How does a protein grip a surface that mixes small nonpolar patches with glutamines, serines and exposed backbone? Covering the nonpolar parts is favorable, but any polar group buried along with them loses its water and needs a new partner. That is the problem posed by this site on an ArsR family transcriptional regulator from Thiomicrospira, and our binder is a nanobody. Nothing here was measured: every structure and outcome is a computer prediction.

Target sequence: MTNFWHSLPLDQLAAHGKVISDPVRLRLLTLLASQPSLCVCELVSATALGQSLISRHLAYLKRHGWVDAQRQGAWMHYQLITPLPLPIEPWLQAWQTHPDFVADFARLSAPTC

Starting nanobody: QVQLQESGGGLVQAGGSLTLSCAVSGLTSDRYVMGWFRQAPGKEREFVAAIVVNTGFTYYTDSVKGRFTISRDNAKNTVFLQMNSLKPEDTAVYYCAAEEGTSRSRPYEFGANAYWGQGTQVTVSS

Backbone model:
Amino acid sequence: MTNFWHSLPLDQLAAHGKVISDPVRLRLLTLLASQPSLCVCELVSATALGQSLISRHLAYLKRHGWVDAQRQGAWMHYQLITPLPLPIEPWLQAWQTHPDFVADFARLSAPTC
Amino acid sequence: QVQLQESGGGLVQAGGSLTLSCAVSGLTSDRYVMGWFRQAPGKEREFVAAIVVNTGFTYYTDSVKGRFTISRDNAKNTVFLQMNSLKPEDTAVYYCAAEEGTSRSRPYEFGANAYWGQGTQVTVSS
Repeated sequence: MTNFWHSLPLDQLAAHGKVISDPVRLRLLTLLASQPSLCVCELVSATALGQSLISRHLAYLKRHGWVDAQRQGAWMHYQLITPLPLPIEPWLQAWQTHPDFVADFARLSAPTC
Repeated sequence: QVQLQESGGGLVQAGGSLTLSCAVSGLTSDRYVMGWFRQAPGKEREFVAAIVVNTGFTYYTDSVKGRFTISRDNAKNTVFLQMNSLKPEDTAVYYCAAEEGTSRSRPYEFGANAYWGQGTQVTVSS
């Protein structure tokens, strides 16, 4: 694990802390960690939340350097940028067994976007 | 074209250890799930372990948790399966698999577009 966090200004560290302080963004990060990439429709299906809400959170994650996006046909596909801006990968791995995240994974469908 | 080459199989006594390797070539990105499956004589092929190559997340079937560890090298072109505390029930042909990231209900559900190696025999004697 690199120690690039030692070089970040405190304001940037605090901004990354805000990224993970939102339950919807935690669900999105855990889902994105579980797959090589996911499109917006898959994230909507998994979370059972509205597409506009999910898209806004994904844009927020992208602005802060947590995810990258690539167009594939008519849909944007998202993936985590690794290593993450904060070293929470072990937390995301462990959270996969939490009942709320298990429910999200169970709703994750197979249709291609 | 993607090609997978397994190595490291062999004969080992119960309680022993083996490390399987899967060298992969032809990947166009790191957006793959790679994994190990095994097939014992007369049985269906079953999932053993998987790793999401770009995120490093891992998954295991219950019977191998705590005994097997899947990992990848820094270049993400070789996947390893460290098998400890081996049991006769682990005897099988072990297959490496890779599939580019189209979403699935589970990352260990490989579809028709998955690439498979030819397999390596693991035999655990009592």

Numbering runs sequentially along each chain, without an antibody scheme. The starting design, our first lead, meets the target through all three binding loops, CDR1, CDR2 and CDR3. Mutations are always in the nanobody.

We begin with threonine in place of Val52, a CDR2 residue resting against the target's Gln35 and Pro36. The mutant is predicted to bind worse. Threonine only grazes this loop, and the binder's Arg31 loses its hydrogen bond to the target's Ser37. Trading a methyl for a hydroxyl probably costs nonpolar contact.

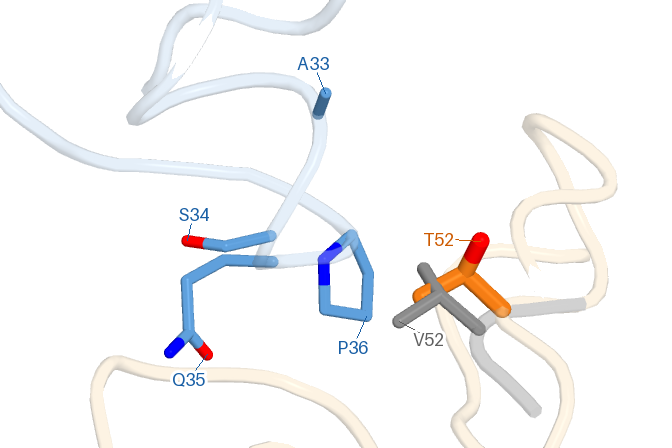
Threonine in place of Val52 near target Ala33 to Pro36, with the old side chain gray, the new one orange and target residues blue. Here and below, any dashes link polar atoms that lie close in one sampled model; the text follows the consensus of the predictions, so the two can differ.

Next comes tyrosine in place of Arg31, the CDR1 residue bonded to target Ser37. Predicted binding is essentially unchanged, and the lead stays. The ring lies against the target's Pro36 and Gln79, perhaps making up for the lost hydrogen bond.

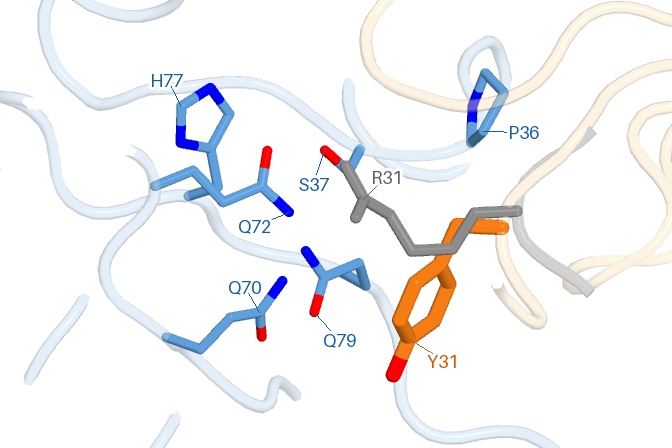
Tyrosine in place of Arg31, with target Pro36, Ser37 and Gln79 among the residues shown.

Three mutations now arrive together: leucine in place of Tyr59 in CDR2, and lysine in place of Gly101 and methionine in place of Arg106 in CDR3. Tyr59 lies against target Ser34 and Gln96, Gly101 skims Pro36 and Ser37, and Arg106 brushes Phe105. The combination is predicted to bind worse. Lys101 meets the target's Pro36 and Met106 its Phe105 and Leu108, but Leu59 hardly reaches Gln96. Losing the ring may outweigh the gains, though the effects cannot be separated.

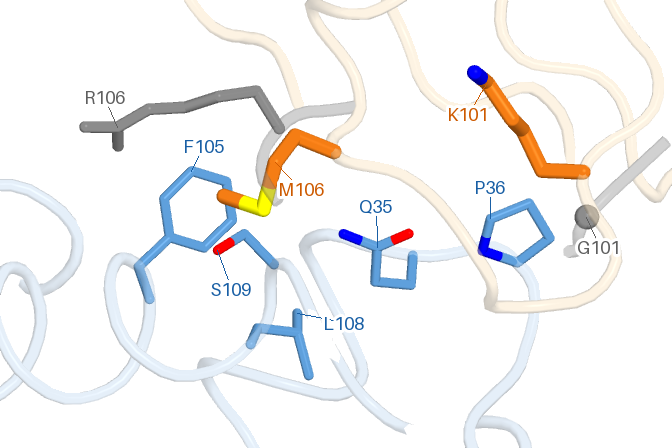
Methionine in place of Arg106 and lysine in place of Gly101, near target Pro36, Phe105 and Leu108.

Consider phenylalanine in place of Asn54 in CDR2. The asparagine touches target Pro36 and hydrogen-bonds to its backbone, while its own backbone bonds to target Thr82. Predicted binding is far worse, with no reliable placement of the nanobody. A bulky ring cannot supply the side-chain hydrogen bond and may not fit.

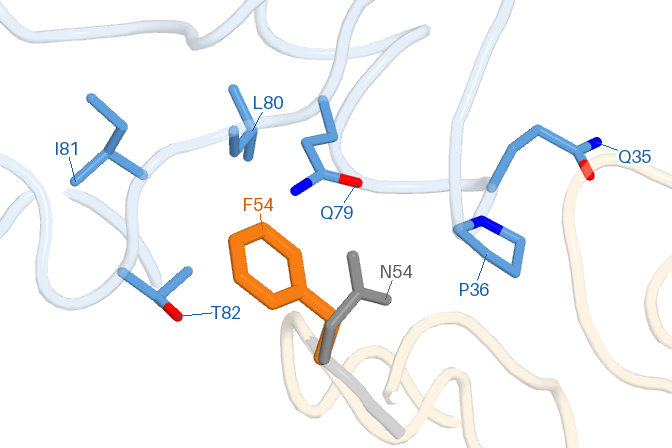
Phenylalanine in place of Asn54, laid onto the earlier pose near target Pro36 and Thr82.

The next mutant has glutamine in place of Pro107, a CDR3 residue in faint contact with target Ser34 and Gln35. It is predicted to bind better and becomes the current lead. Gln107 merely brushes target Phe105, while the binder's Thr58 gains a hydrogen bond to target Gln93. Removing proline's backbone constraint might let the loop settle, but the local contacts offer little explanation.

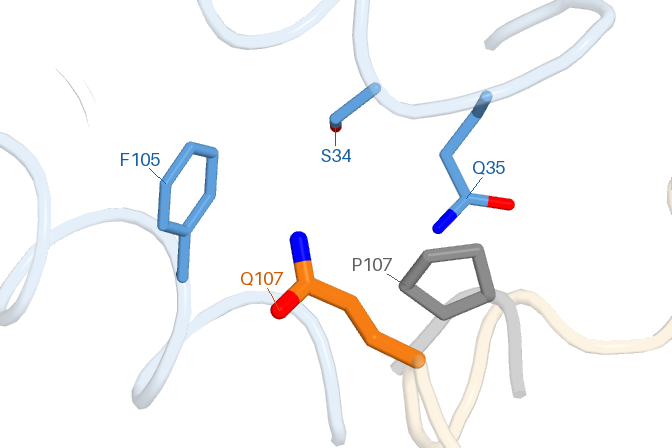
Glutamine in place of Pro107, with target Ser34, Gln35 and Phe105.

Now take phenylalanine in place of Tyr32, proline in place of Val52 and arginine in place of Thr55. Tyr32, in CDR1, grazes target Pro36. In CDR2, Val52 covers target Ser34 to Pro36, and Thr55 touches Ala33 and hydrogen-bonds to its backbone. This mutant is predicted to bind far worse and finds no dependable pose. Disturbing two close-fitting CDR2 residues is a plausible cause, although no single mutation can be blamed.

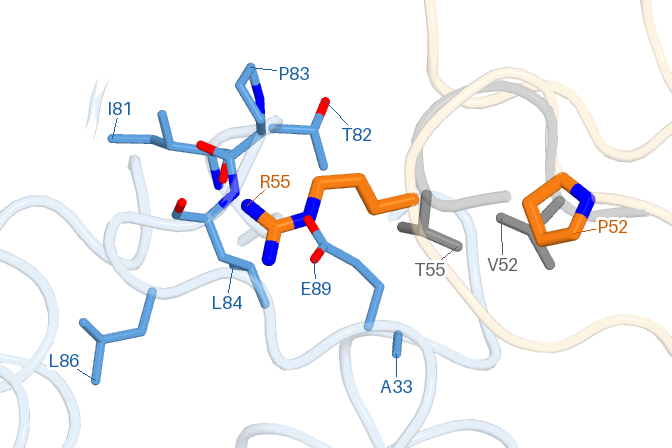
Arginine in place of Thr55 and proline in place of Val52, laid onto the earlier pose near target Ala33, Thr82 and Glu89.

Threonine in place of Val52 returns, now in the Gln107 lead, where valine covers target Ser34 to Pro36. The prediction is for worse binding. Threonine keeps those contacts and adds a hydrogen bond to the Ser34 backbone, which may not repay the cost of stripping water from its hydroxyl.

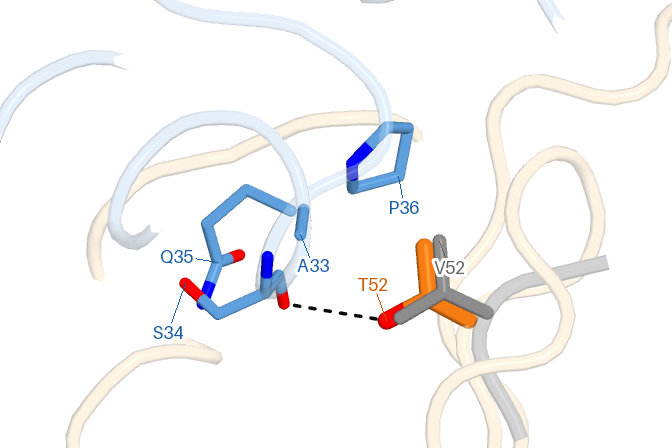
Threonine in place of Val52, beside target Ala33 to Pro36.

Within CDR3 we try methionine in place of Gly101, tyrosine in place of Arg104 and histidine in place of Gln107. Gly101 and Gln107 lightly touch target Pro36 and Phe105, respectively, and in this lead Arg104 forms a salt bridge with target Glu42. Together they are predicted to bind worse. Met101 meets the target's Pro36, Tyr104 lies against its Gln35, Leu108 and Ser109, and His107 bonds to its Ser34 backbone. These additions may not compensate for losing the salt bridge and the binder's Thr58 side-chain bond to Gln93.

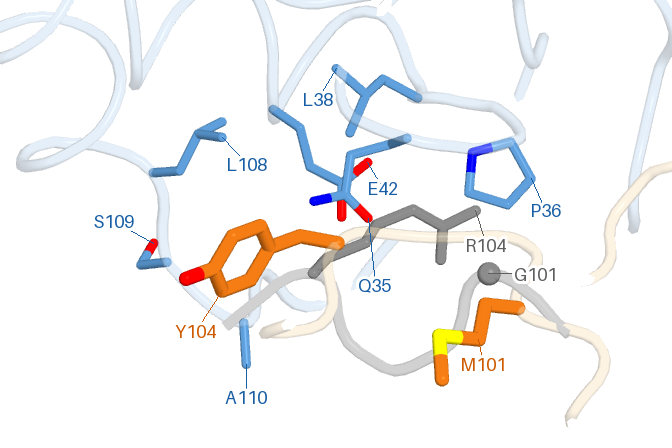
Tyrosine in place of Arg104 and methionine in place of Gly101, near target Pro36, Glu42 and Leu108.

Back in CDR1, we put threonine in place of Val33, which leans on target Pro36. Predicted binding improves, making this the current lead. Threonine touches the proline only lightly, so the contacts do not account for the gain.

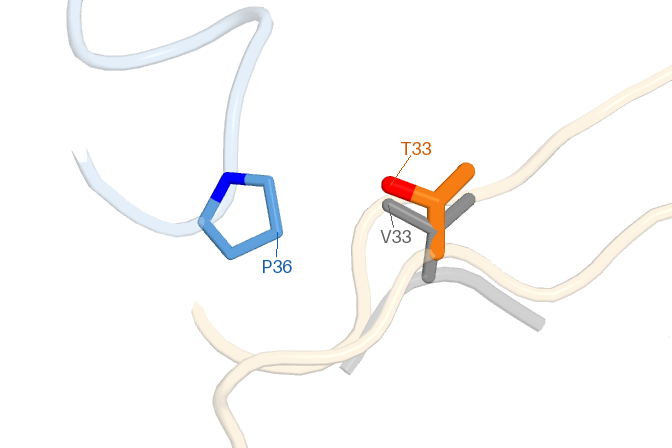
Threonine in place of Val33, beside target Pro36.

What about leucine in place of Val52, against target Ser34 to Pro36? The mutant is predicted to bind far worse, and its position on the target becomes uncertain. Leucine is longer and branches farther from the backbone, which suggests that shape matters here beyond being nonpolar.

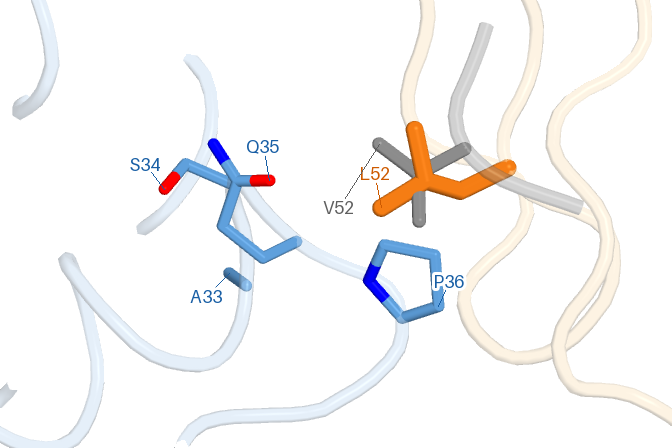
Leucine in place of Val52, with target Ala33 to Pro36.

Alanine in place of Gly101 adds a methyl where CDR3 skims target Gln35 and Pro36. Worse binding is predicted. Alanine gains contact with Pro36, but the backbones of the binder's Thr58 and Ser103 lose hydrogen bonds to target Gln96 and Gln35. Even a small side chain may nudge the interface out of alignment.

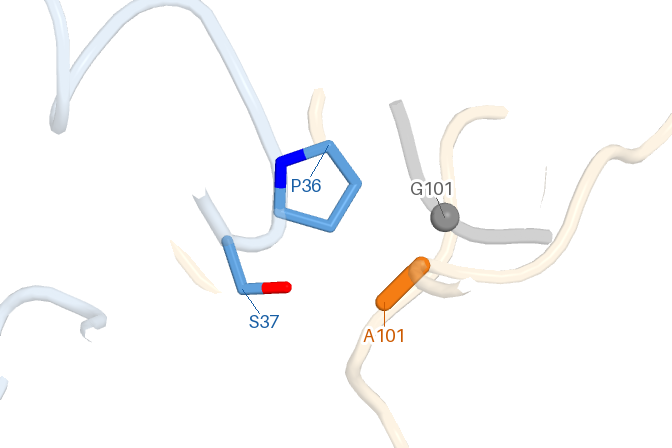
Alanine in place of Gly101, near target Pro36 and Ser37.

Another mutant combines valine in place of Met34, threonine in place of Val52 and arginine in place of Thr102. Met34, in CDR1, has no consistent target contact, and Val52 covers target Ser34 to Pro36. Thr102, in CDR3, hydrogen-bonds to target Glu42 and the Ser37 backbone and touches Pro111. The trio is predicted to bind better, and all three mutations enter the current lead. Val34 also lacks steady contact, while Thr52 bonds to the target's Ser34 backbone. Arg102 forms a salt bridge with Glu42 and stretches along the target's Leu108, Ala110 and Pro111. Arginine suits an acid beside a nonpolar patch, but its contribution is not isolated, and Thr52, unfavorable alone, may be just a passenger.

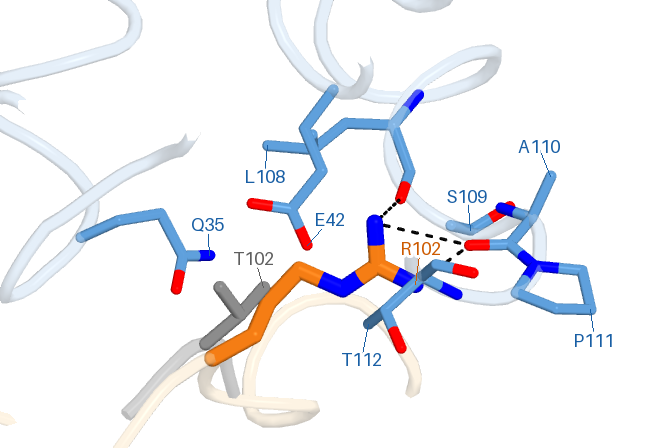
Arginine in place of Thr102, with target Glu42, Leu108, Ala110 and Pro111.

We then try leucine in place of Thr52, isoleucine in place of Asn54 and isoleucine in place of Arg102. The old side chains bond to the target's Ser34 backbone, Pro36 backbone and Glu42, respectively. Predicted binding falls sharply. The nanobody shifts, leaving Leu52 against target Gln35 and Pro36, Ile54 against Thr82, and Ile102 against Gln72 and His77. These hydrocarbon side chains cannot make the polar links that probably held the pose.

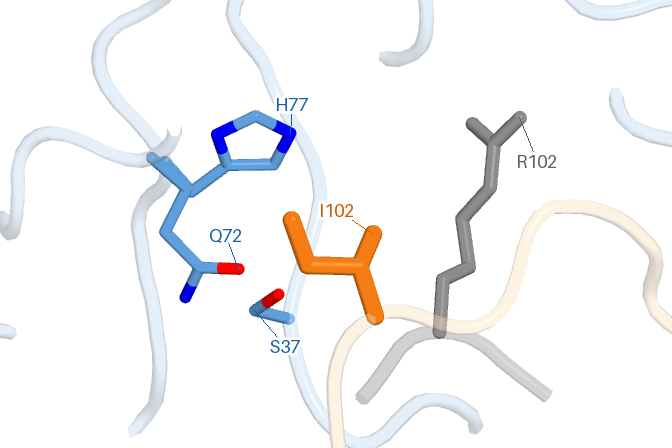
Isoleucine in place of Arg102, with the old binder laid onto the new pose near target Ser37, Gln72 and His77.

Proline in place of Thr52 alters the residue that bonds to the target's Ser34 backbone and touches Gln35 and Pro36. It is predicted to bind far worse. Proline still meets Gln35 and Pro36, but the bond disappears, and the binder's Phe57 and Thr58 lose contacts with the helix carrying target Gln93 and Gln96. The rigid ring may distort CDR2.

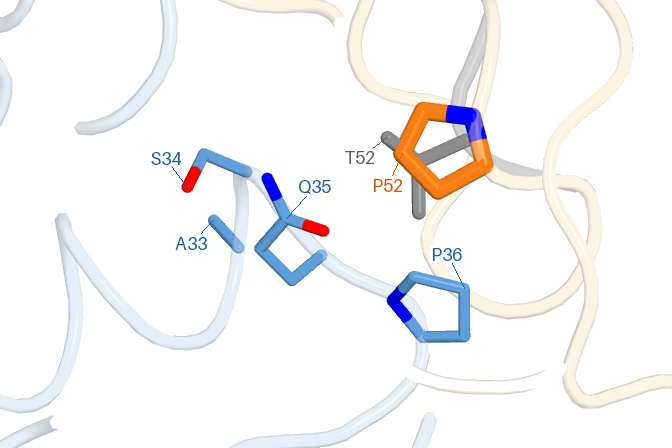
Proline in place of Thr52, beside target Ala33 to Pro36.

One position along, we put isoleucine in place of Val53, which makes no regular target contact. Predicted binding stays about level, and the lead is kept. Isoleucine also stays clear of the target, which probably explains the tolerance, although the binder's Arg31 gains contact with target Gln79.

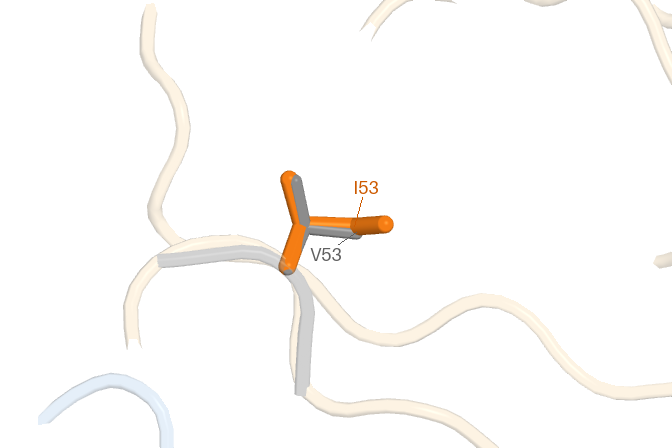
Isoleucine in place of Val53, with no target residue close enough to draw.

Now comes phenylalanine in place of Arg102, which pairs with target Glu42 and lies along Leu108, Ala110 and Pro111. This mutant is predicted to bind worse. The ring finds no steady contact, the pose moves, and the binder's Arg106 lets go of target Gln96 and Phe105. Arginine's charge and flexible reach seem to help anchor CDR3.

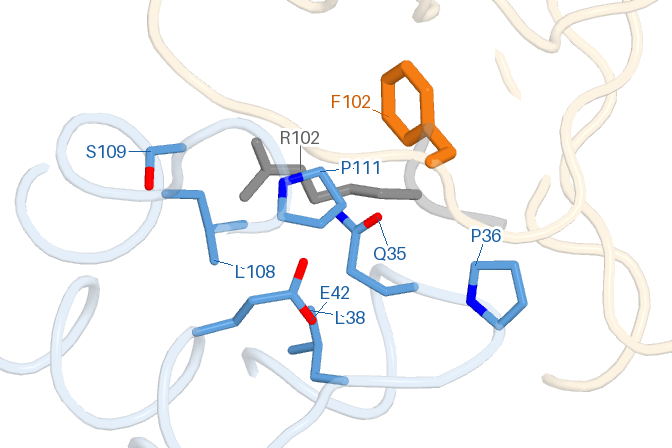
Phenylalanine in place of Arg102, near target Glu42, Leu108 and Pro111.

The best design overall carries Thr33, Val34, Thr52, Arg102 and Gln107. It is predicted to bind far better than the start, with a confidently modelled interface.

Final nanobody: QVQLQESGGGLVQAGGSLTLSCAVSGLTSDRYTVGWFRQAPGKEREFVAAITVNTGFTYYTDSVKGRFTISRDNAKNTVFLQMNSLKPEDTAVYYCAAEEGRSRSRQYEFGANAYWGQGTQVTVSS

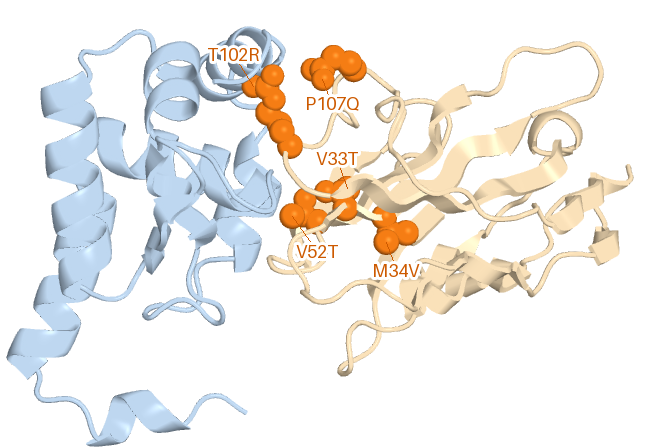
The final complex, with the target pale blue, the binder pale orange and side chains that differ from the start as orange spheres.

The predictions favor a compact CDR2 fitted to the target's Ala33 to Pro36. Binder position 52 wants a small branched side chain, valine or, in the final combination, threonine. Asn54 and Thr55 supply short polar side chains for the target's exposed backbone, while the binder's Phe57 ring and Thr58 hydrogen bonds hold the helix bearing Gln93 and Gln96. In CDR3, the predictions favor arginine at 102, reaching target Glu42 and the nonpolar patch beside it, with glycine at 101 and glutamine over proline at 107. Arg106 adds a link to target Gln96 and Phe105. In CDR1, threonine is preferred to valine at 33. They disfavor leucine or proline at 52, a side chain at 101, and hydrophobic replacements for Asn54 or Arg102.